The starting design is a 94-residue, three-helix minibinder against a helix-turn-helix domain protein from Clostridium. Its first helix lies along the target and supplies most of the interface. Binding effects and structures here are all computational predictions, with no experimental measurement behind them.

Target sequence: MKLCRNLFGDIIKNKRVILNLSQEELVAKLNLLGLEINQSDLSRIESLKRPLYDYELYCFCKILDINIDQFISYDMTTLLSEITMK

Starting design: MLERALEYLEQVYYVFRVALLFYREGYREGNEKEVRKYVRKLRRYHAKFLRAIEVIELIVERLGEELTEEQKEDIREMRERVEGSFEEVMREVS

Folding the sequences together gives this model.
């Protein structure tokens, strides 16, 4: 399975902060799910400096109750409009 | 413009793969409500994925931009994985 480019760390961090979880607390919850990461890994994921597997992203979505639609930042309609106008 | 289209394609790809993992968990656990939810999402993300590829092809043809060989291979791999997984899900729920 190929590693995913990290397009998601900002959303992960924002949701953690909204839920009042420290990085250590989130790491503990992820470890209980069986995801083996540490605080350094999480810090790098949140700052977009580490790629992540789709399985890792799934664990974040489960623990943080993230609506996965939020990871799609563009509307293809907008891109199509730009193409047709040029 | 090609860079934005490629980024969108990757976003949809990863979201499709995460939805697949949620679907498989729901299927494994017999959670019919979750299965229905994620089948709907998988259909929608599959359509978005195919649309994004069409837009990328238009950008290449109309704007004269070229995909690198690495980008072509990445798109081919993503497409194979999305189609294979989507066909499997559709068989399982039919």

On the binder's first helix, R4 and Y8 lie near target Y74, Q11 hydrogen-bonds to target S73, and Y14, V15, V18 and F22 cover a largely hydrophobic surface that includes target F8, L57, Y58, I68 and I72. The second helix meets target D69 and reaches along to target I83. The third makes little contact beyond a salt bridge to target K2.

Status of R81K: predicted affinity retained from the running best. Binder R81, on the third helix, only grazes target K2, and the lysine finds no lasting partner. A swap that preserves charge at the edge of the interface appears to matter little, and the starting design stays.

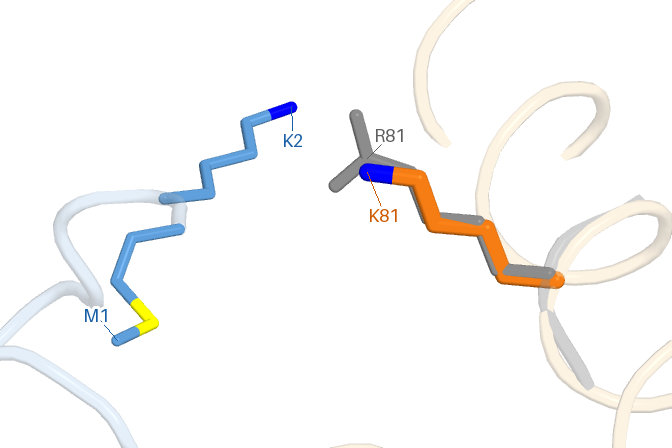
R81K near target M1 and K2, with the old side chain in gray, the new one in orange and target residues in blue. The close-ups each come from a single predicted structure, whose polar contacts are dashed; the text follows the consensus of the predictions, so the two can differ.

A19K/Y45G, when placed in the running best, shifts predicted binding sharply for the worse. The lysine on the first helix reaches target I68 and forms a salt bridge with target D69. Glycine on the second helix, however, gives up the tyrosine's contact with target I68 and I72 and its hydrogen bond to D69. Binder R44 also loses its salt bridge to D69. Removing the ring, loosening a helix with glycine and crowding position 19 could each contribute.

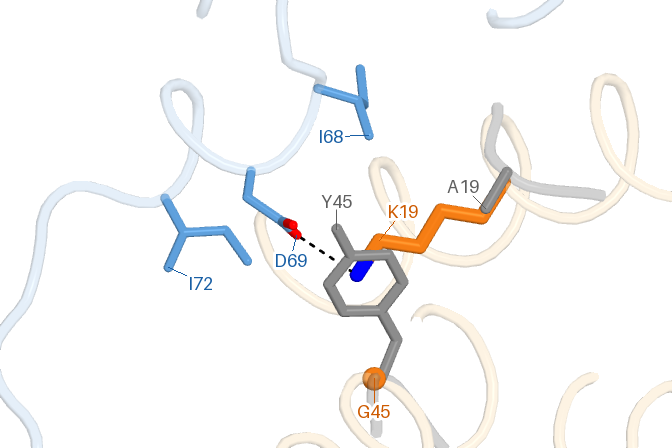
Y45G and A19K with target I68, D69 and I72.

According to the prediction, the R4I/A19V variant binds the target worse than the running best. Isoleucine at binder position 4 keeps target Y74 but loses L79 and the salt bridge to E82. Valine rests against target I68, which alanine only brushed, while binder Y45 loses I68 and binder K41 loses target D69. The extra bulk may disturb these neighbors, though the two replacements cannot be separated.

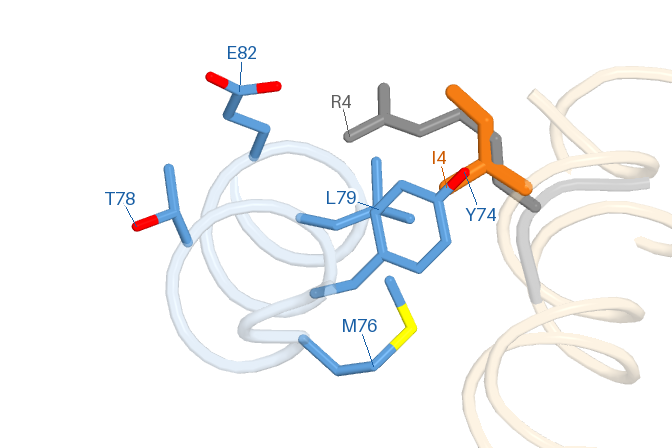
R4I with target Y74, L79 and E82.

Status of Y14L/F22L: predicted affinity diminished versus the running best. Binder L14 keeps target C4 and F8 and adds D54 and L57, but has no hydroxyl to bond to the target R5 backbone. Binder L22 keeps target Y58 and lets go of C61 and K62. Leucine plausibly lacks the reach of the aromatic side chain at one or both first-helix sites.

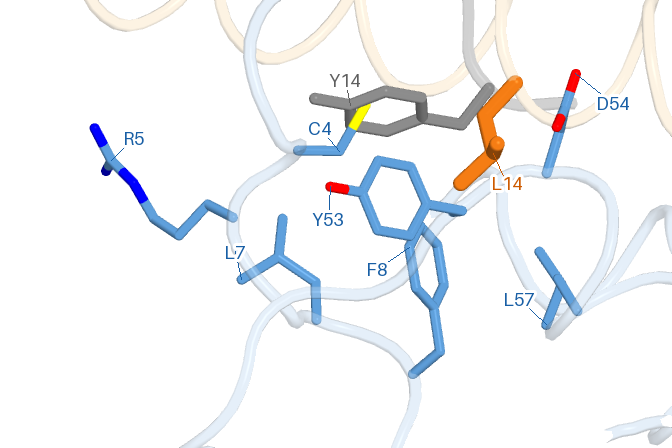
Y14L among target C4, R5, F8, D54 and L57.

E10I, when placed in the running best, favorably shifts predicted binding to the target. This first-helix position trades its salt bridge with target R5 for nonpolar contact with the same residue, while keeping target L7. Binder Y14 gains a hydrogen bond to the target L52 backbone, and binder Q11 reaches target F71. Covering the leucine and the arginine's hydrocarbon stem seems worth more than the charge pair. E10I is carried forward.

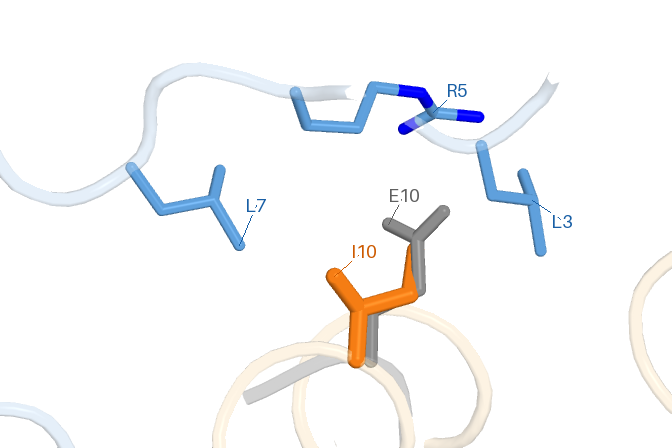
E10I beside target L3, R5 and L7.

According to the prediction, the R17Q/D74I variant binds worse than the running best. Glutamine on the first helix still touches target D54 but, being neutral, cannot keep the salt bridge. Isoleucine on the third helix settles against target L3, which the aspartate hardly reached. The lost charge pair is a plausible cause, although neither replacement is tried alone.

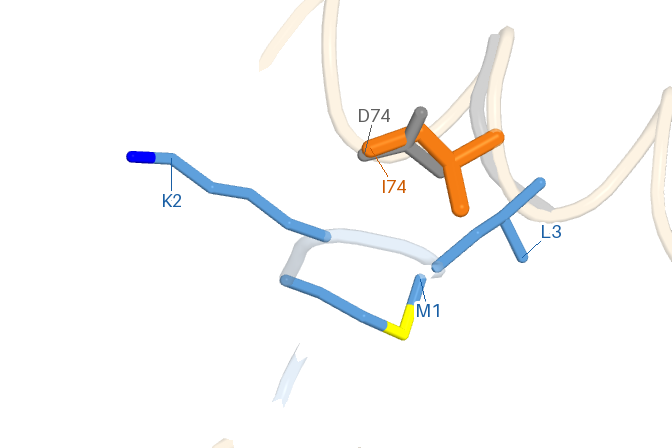
D74I near target M1, K2 and L3.

Status of R4K: predicted affinity retained from the running best. In this comparison binder R4 pairs with target E82, whereas the lysine lies against target Y74 instead. That salt bridge appears dispensable here, and the replacement is not kept.

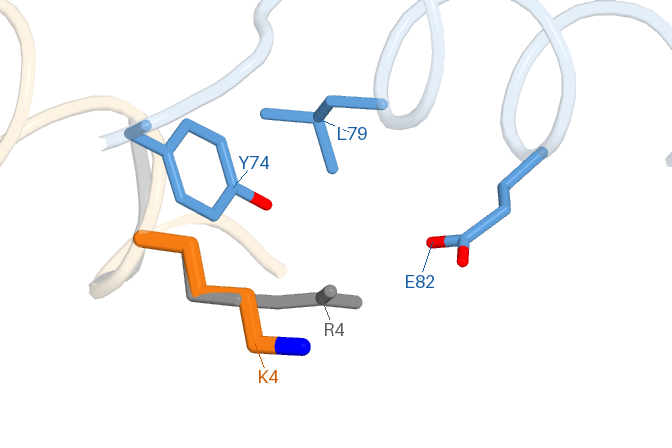
R4K with target Y74, L79 and E82.

V55L/D74G, when placed in the running best, leaves predicted binding about where it was. On the second helix, leucine extends valine's contact with target M76 to L79, L80 and I83. Glycine at binder position 74 only skims target L3. The wider hydrophobic contact brings no net gain, perhaps because glycine in a helix offsets it.

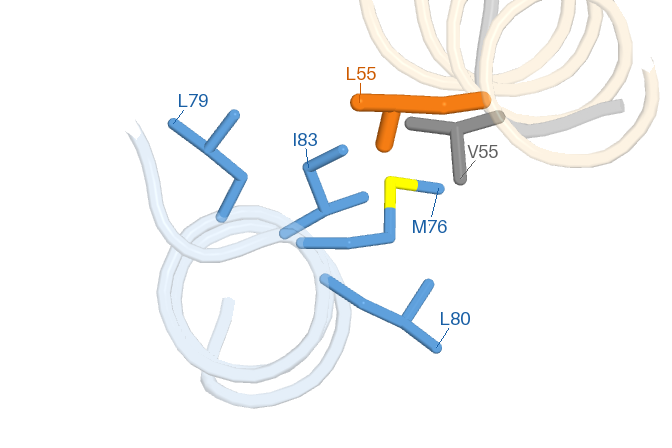
V55L against target M76, L79, L80 and I83.

According to the prediction, the A5T/A19L variant binds far worse than the running best. The larger first-helix side chains make fuller contact with target L79 and I68, respectively, but binder Q11 loses its hydrogen bonds to target S73 and its contact with F71. Added bulk may push the helix out of its seat. Enlarging binder A19 again accompanies a decline, again alongside another replacement.

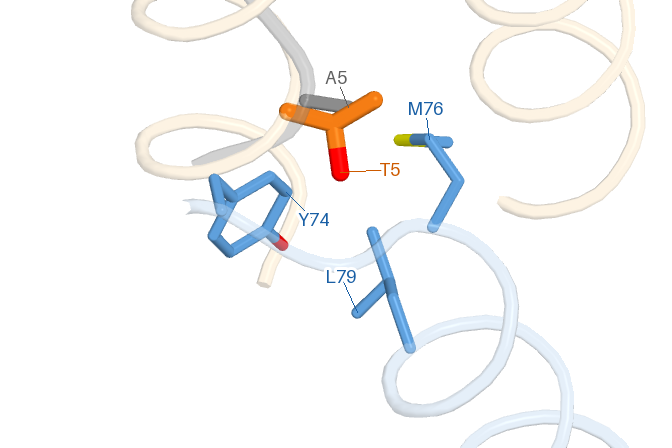
A5T near target Y74, M76 and L79.

Status of L63M: predicted affinity retained from the running best. Leucine on the binder's second helix touches target I83, and methionine makes no persistent contact. This peripheral contact seems to contribute little.

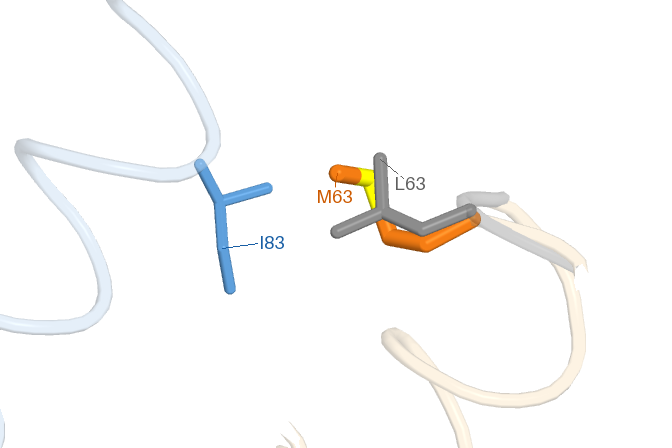
L63M near target I83.

Y8A/M78W, when placed in the running best, favorably shifts predicted binding. Alanine on the first helix gives up target I72 but stays against Y74 and M76, and binder Q11 gains contact with Y74. On the third helix, tryptophan keeps methionine's contact with target L3 and drops M1. The smaller residue may let the first helix sit closer, or the broad ring may cover L3 better; the mutant does not distinguish these. Both replacements are carried forward.

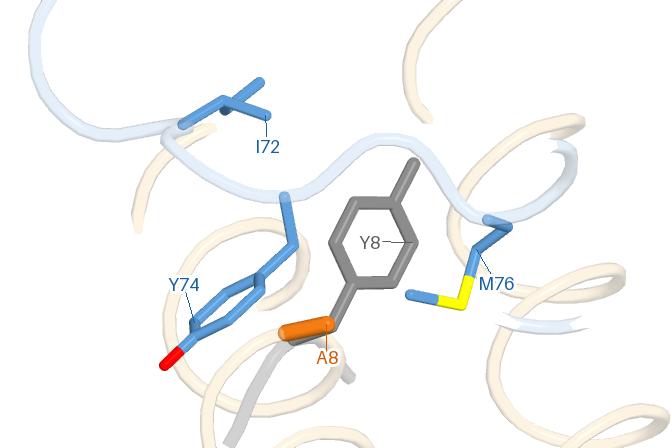
Y8A with target I72, Y74 and M76.

According to the prediction, the R4F/D74N variant binds worse than the running best. Binder F4 touches target Y74 but loses L79 and E82, as isoleucine did, and binder N74 loses its contact with target L3. A rigid hydrophobe may suit position 4 less than a flexible polar chain, though the asparagine could be responsible too.

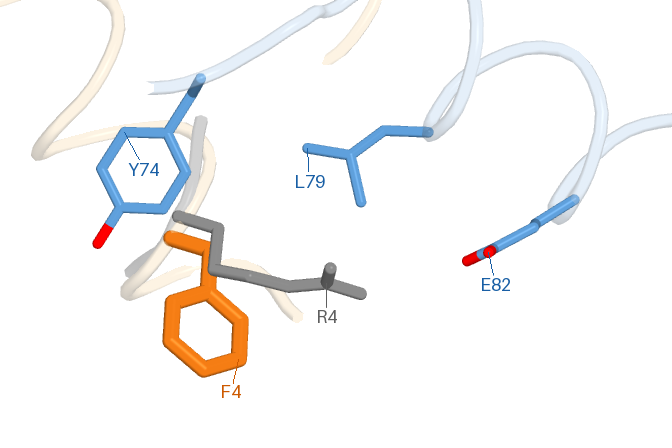
R4F with target Y74, L79 and E82.

Status of R4Q/E25D: predicted affinity retained from the running best. Binder Q4 loses the salt bridge to target E82 but keeps both Y74 and L79, again suggesting that this charge pair is optional. Farther along the first helix, the shorter aspartate preserves the hydrogen bond to target Y58 and the salt bridge to K62. Neither replacement is kept.

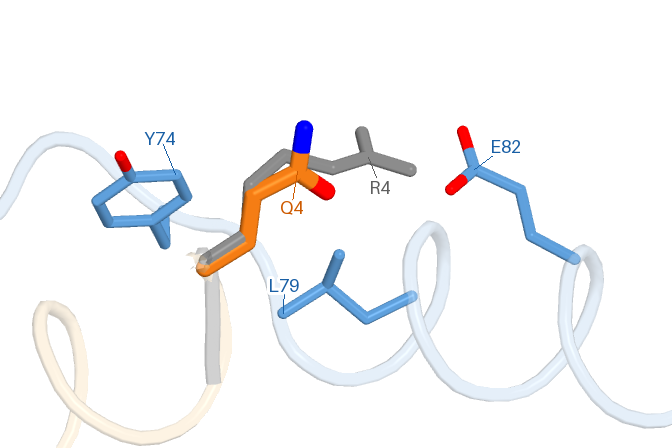
R4Q with target Y74, L79 and E82.

Q11V/V18W, when placed in the running best, shifts predicted binding sharply for the worse. The mutant cannot be placed reliably on the target, so its new contacts are unknown. Binder Q11 had bonded to the backbone and side chain of target S73 while lying against F71, I72 and Y74, and binder V18 had fitted against target L57 and Y58. Valine cannot make those side-chain hydrogen bonds, and tryptophan may be too large; either could unseat the helix.

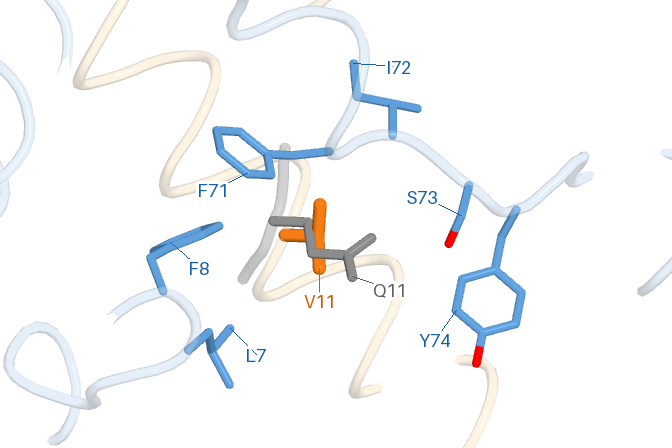
Q11V with target F71, I72, S73 and Y74.

According to the prediction, the E70N variant binds much like the running best. Both side chains at this third-helix position lie against target K2, and neither forms a salt bridge with it, so the negative charge seems unnecessary.

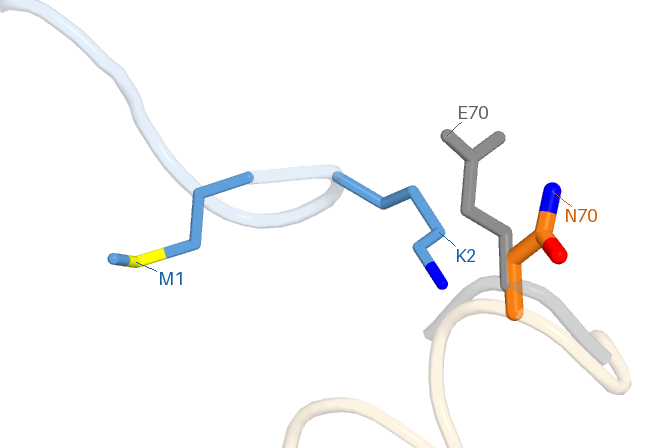
E70N near target M1 and K2.

Status of R4K/V55L: predicted affinity improved over the running best. This time binder K4 keeps all of arginine's partners, target Y74, L79 and E82. Binder L55 moves off target M76 and onto L79, L80 and I83. Binder E70 also gains a hydrogen bond to the target M1 backbone, and binder W78 reaches target R5. Leucine's better coverage of the hydrophobic helix face is a reasonable explanation, but it is never tested alone, and the background has changed since the earlier neutral results. Both replacements are carried forward.

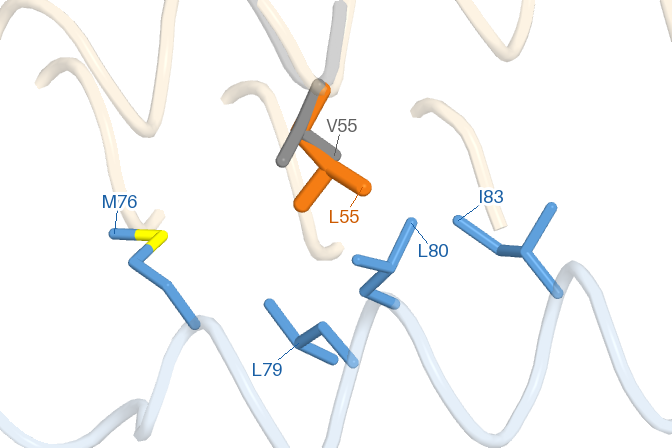
V55L with target M76, L79, L80 and I83.

M1G, when placed in the running best, leaves predicted binding essentially unchanged. The binder's first residue loses its contact with target E82 and I83. A likely mobile chain end appears to add little, and methionine stays.

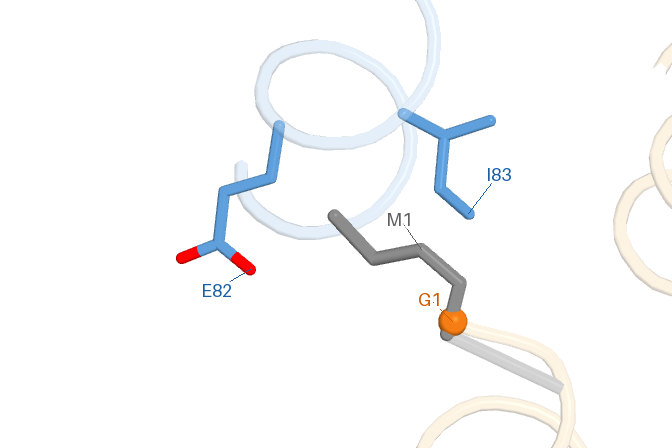
M1G near target E82 and I83.

According to the prediction, the E70D variant binds about as well as the running best. The shorter acid keeps the hydrogen bond to the target M1 backbone and the contact with M1 and K2, so glutamate's extra length seems unneeded. The replacement is not kept.

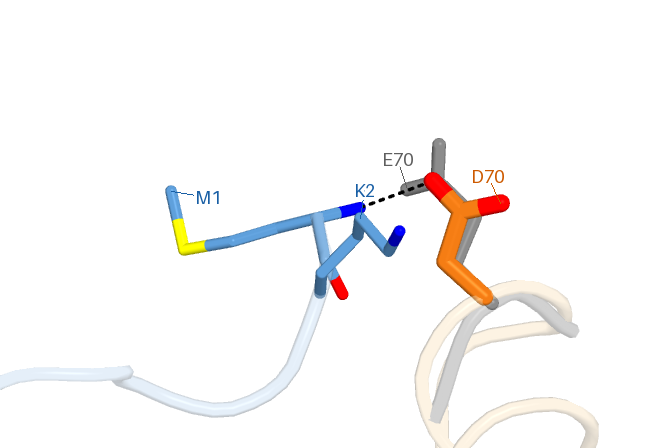
E70D near target M1 and K2.

The best design overall carries R4K/Y8A/E10I/V55L/M78W. It is predicted to bind far better than the start, and its modelled interface is confident.

Final design: MLEKALEALIQVYYVFRVALLFYREGYREGNEKEVRKYVRKLRRYHAKFLRAIELIELIVERLGEELTEEQKEDIREWRERVEGSFEEVMREVS

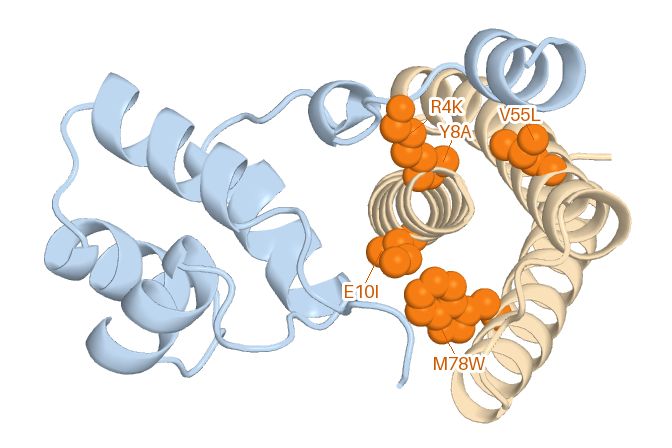
The whole final complex, with the target in pale blue, the binder in pale orange and side chains that differ from the start as orange spheres.

The predictions favor a closely seated first helix with a hydrophobic residue at binder position 10, over target L3 and L7, the one gain traced to a single replacement. Evidence from paired replacements supports keeping binder Q11 for hydrogen bonds to target S73, compact V18 against target L57 and Y58, and R17 opposite target D54. It also favors aromatics at binder positions 14, 22 and 45, by target F8, Y58 and I68 respectively, with the tyrosine hydroxyls at 14 and 45 supplying hydrogen bonds.

Around that core, the predictions favor alanine at binder position 8 together with tryptophan at 78, which covers target L3. Leucine at 55, facing target L79, L80 and I83, does well alongside lysine at 4, a position that appears to suit long polar side chains. Binder positions 1, 63, 70 and 81 tolerate the replacements tried. The changes to avoid, each seen only in combination, are added bulk at binder positions 5, 18 and 19, hydrophobes at 4, loss of the aromatic rings, and removal of the polar groups that meet target S73 and D54.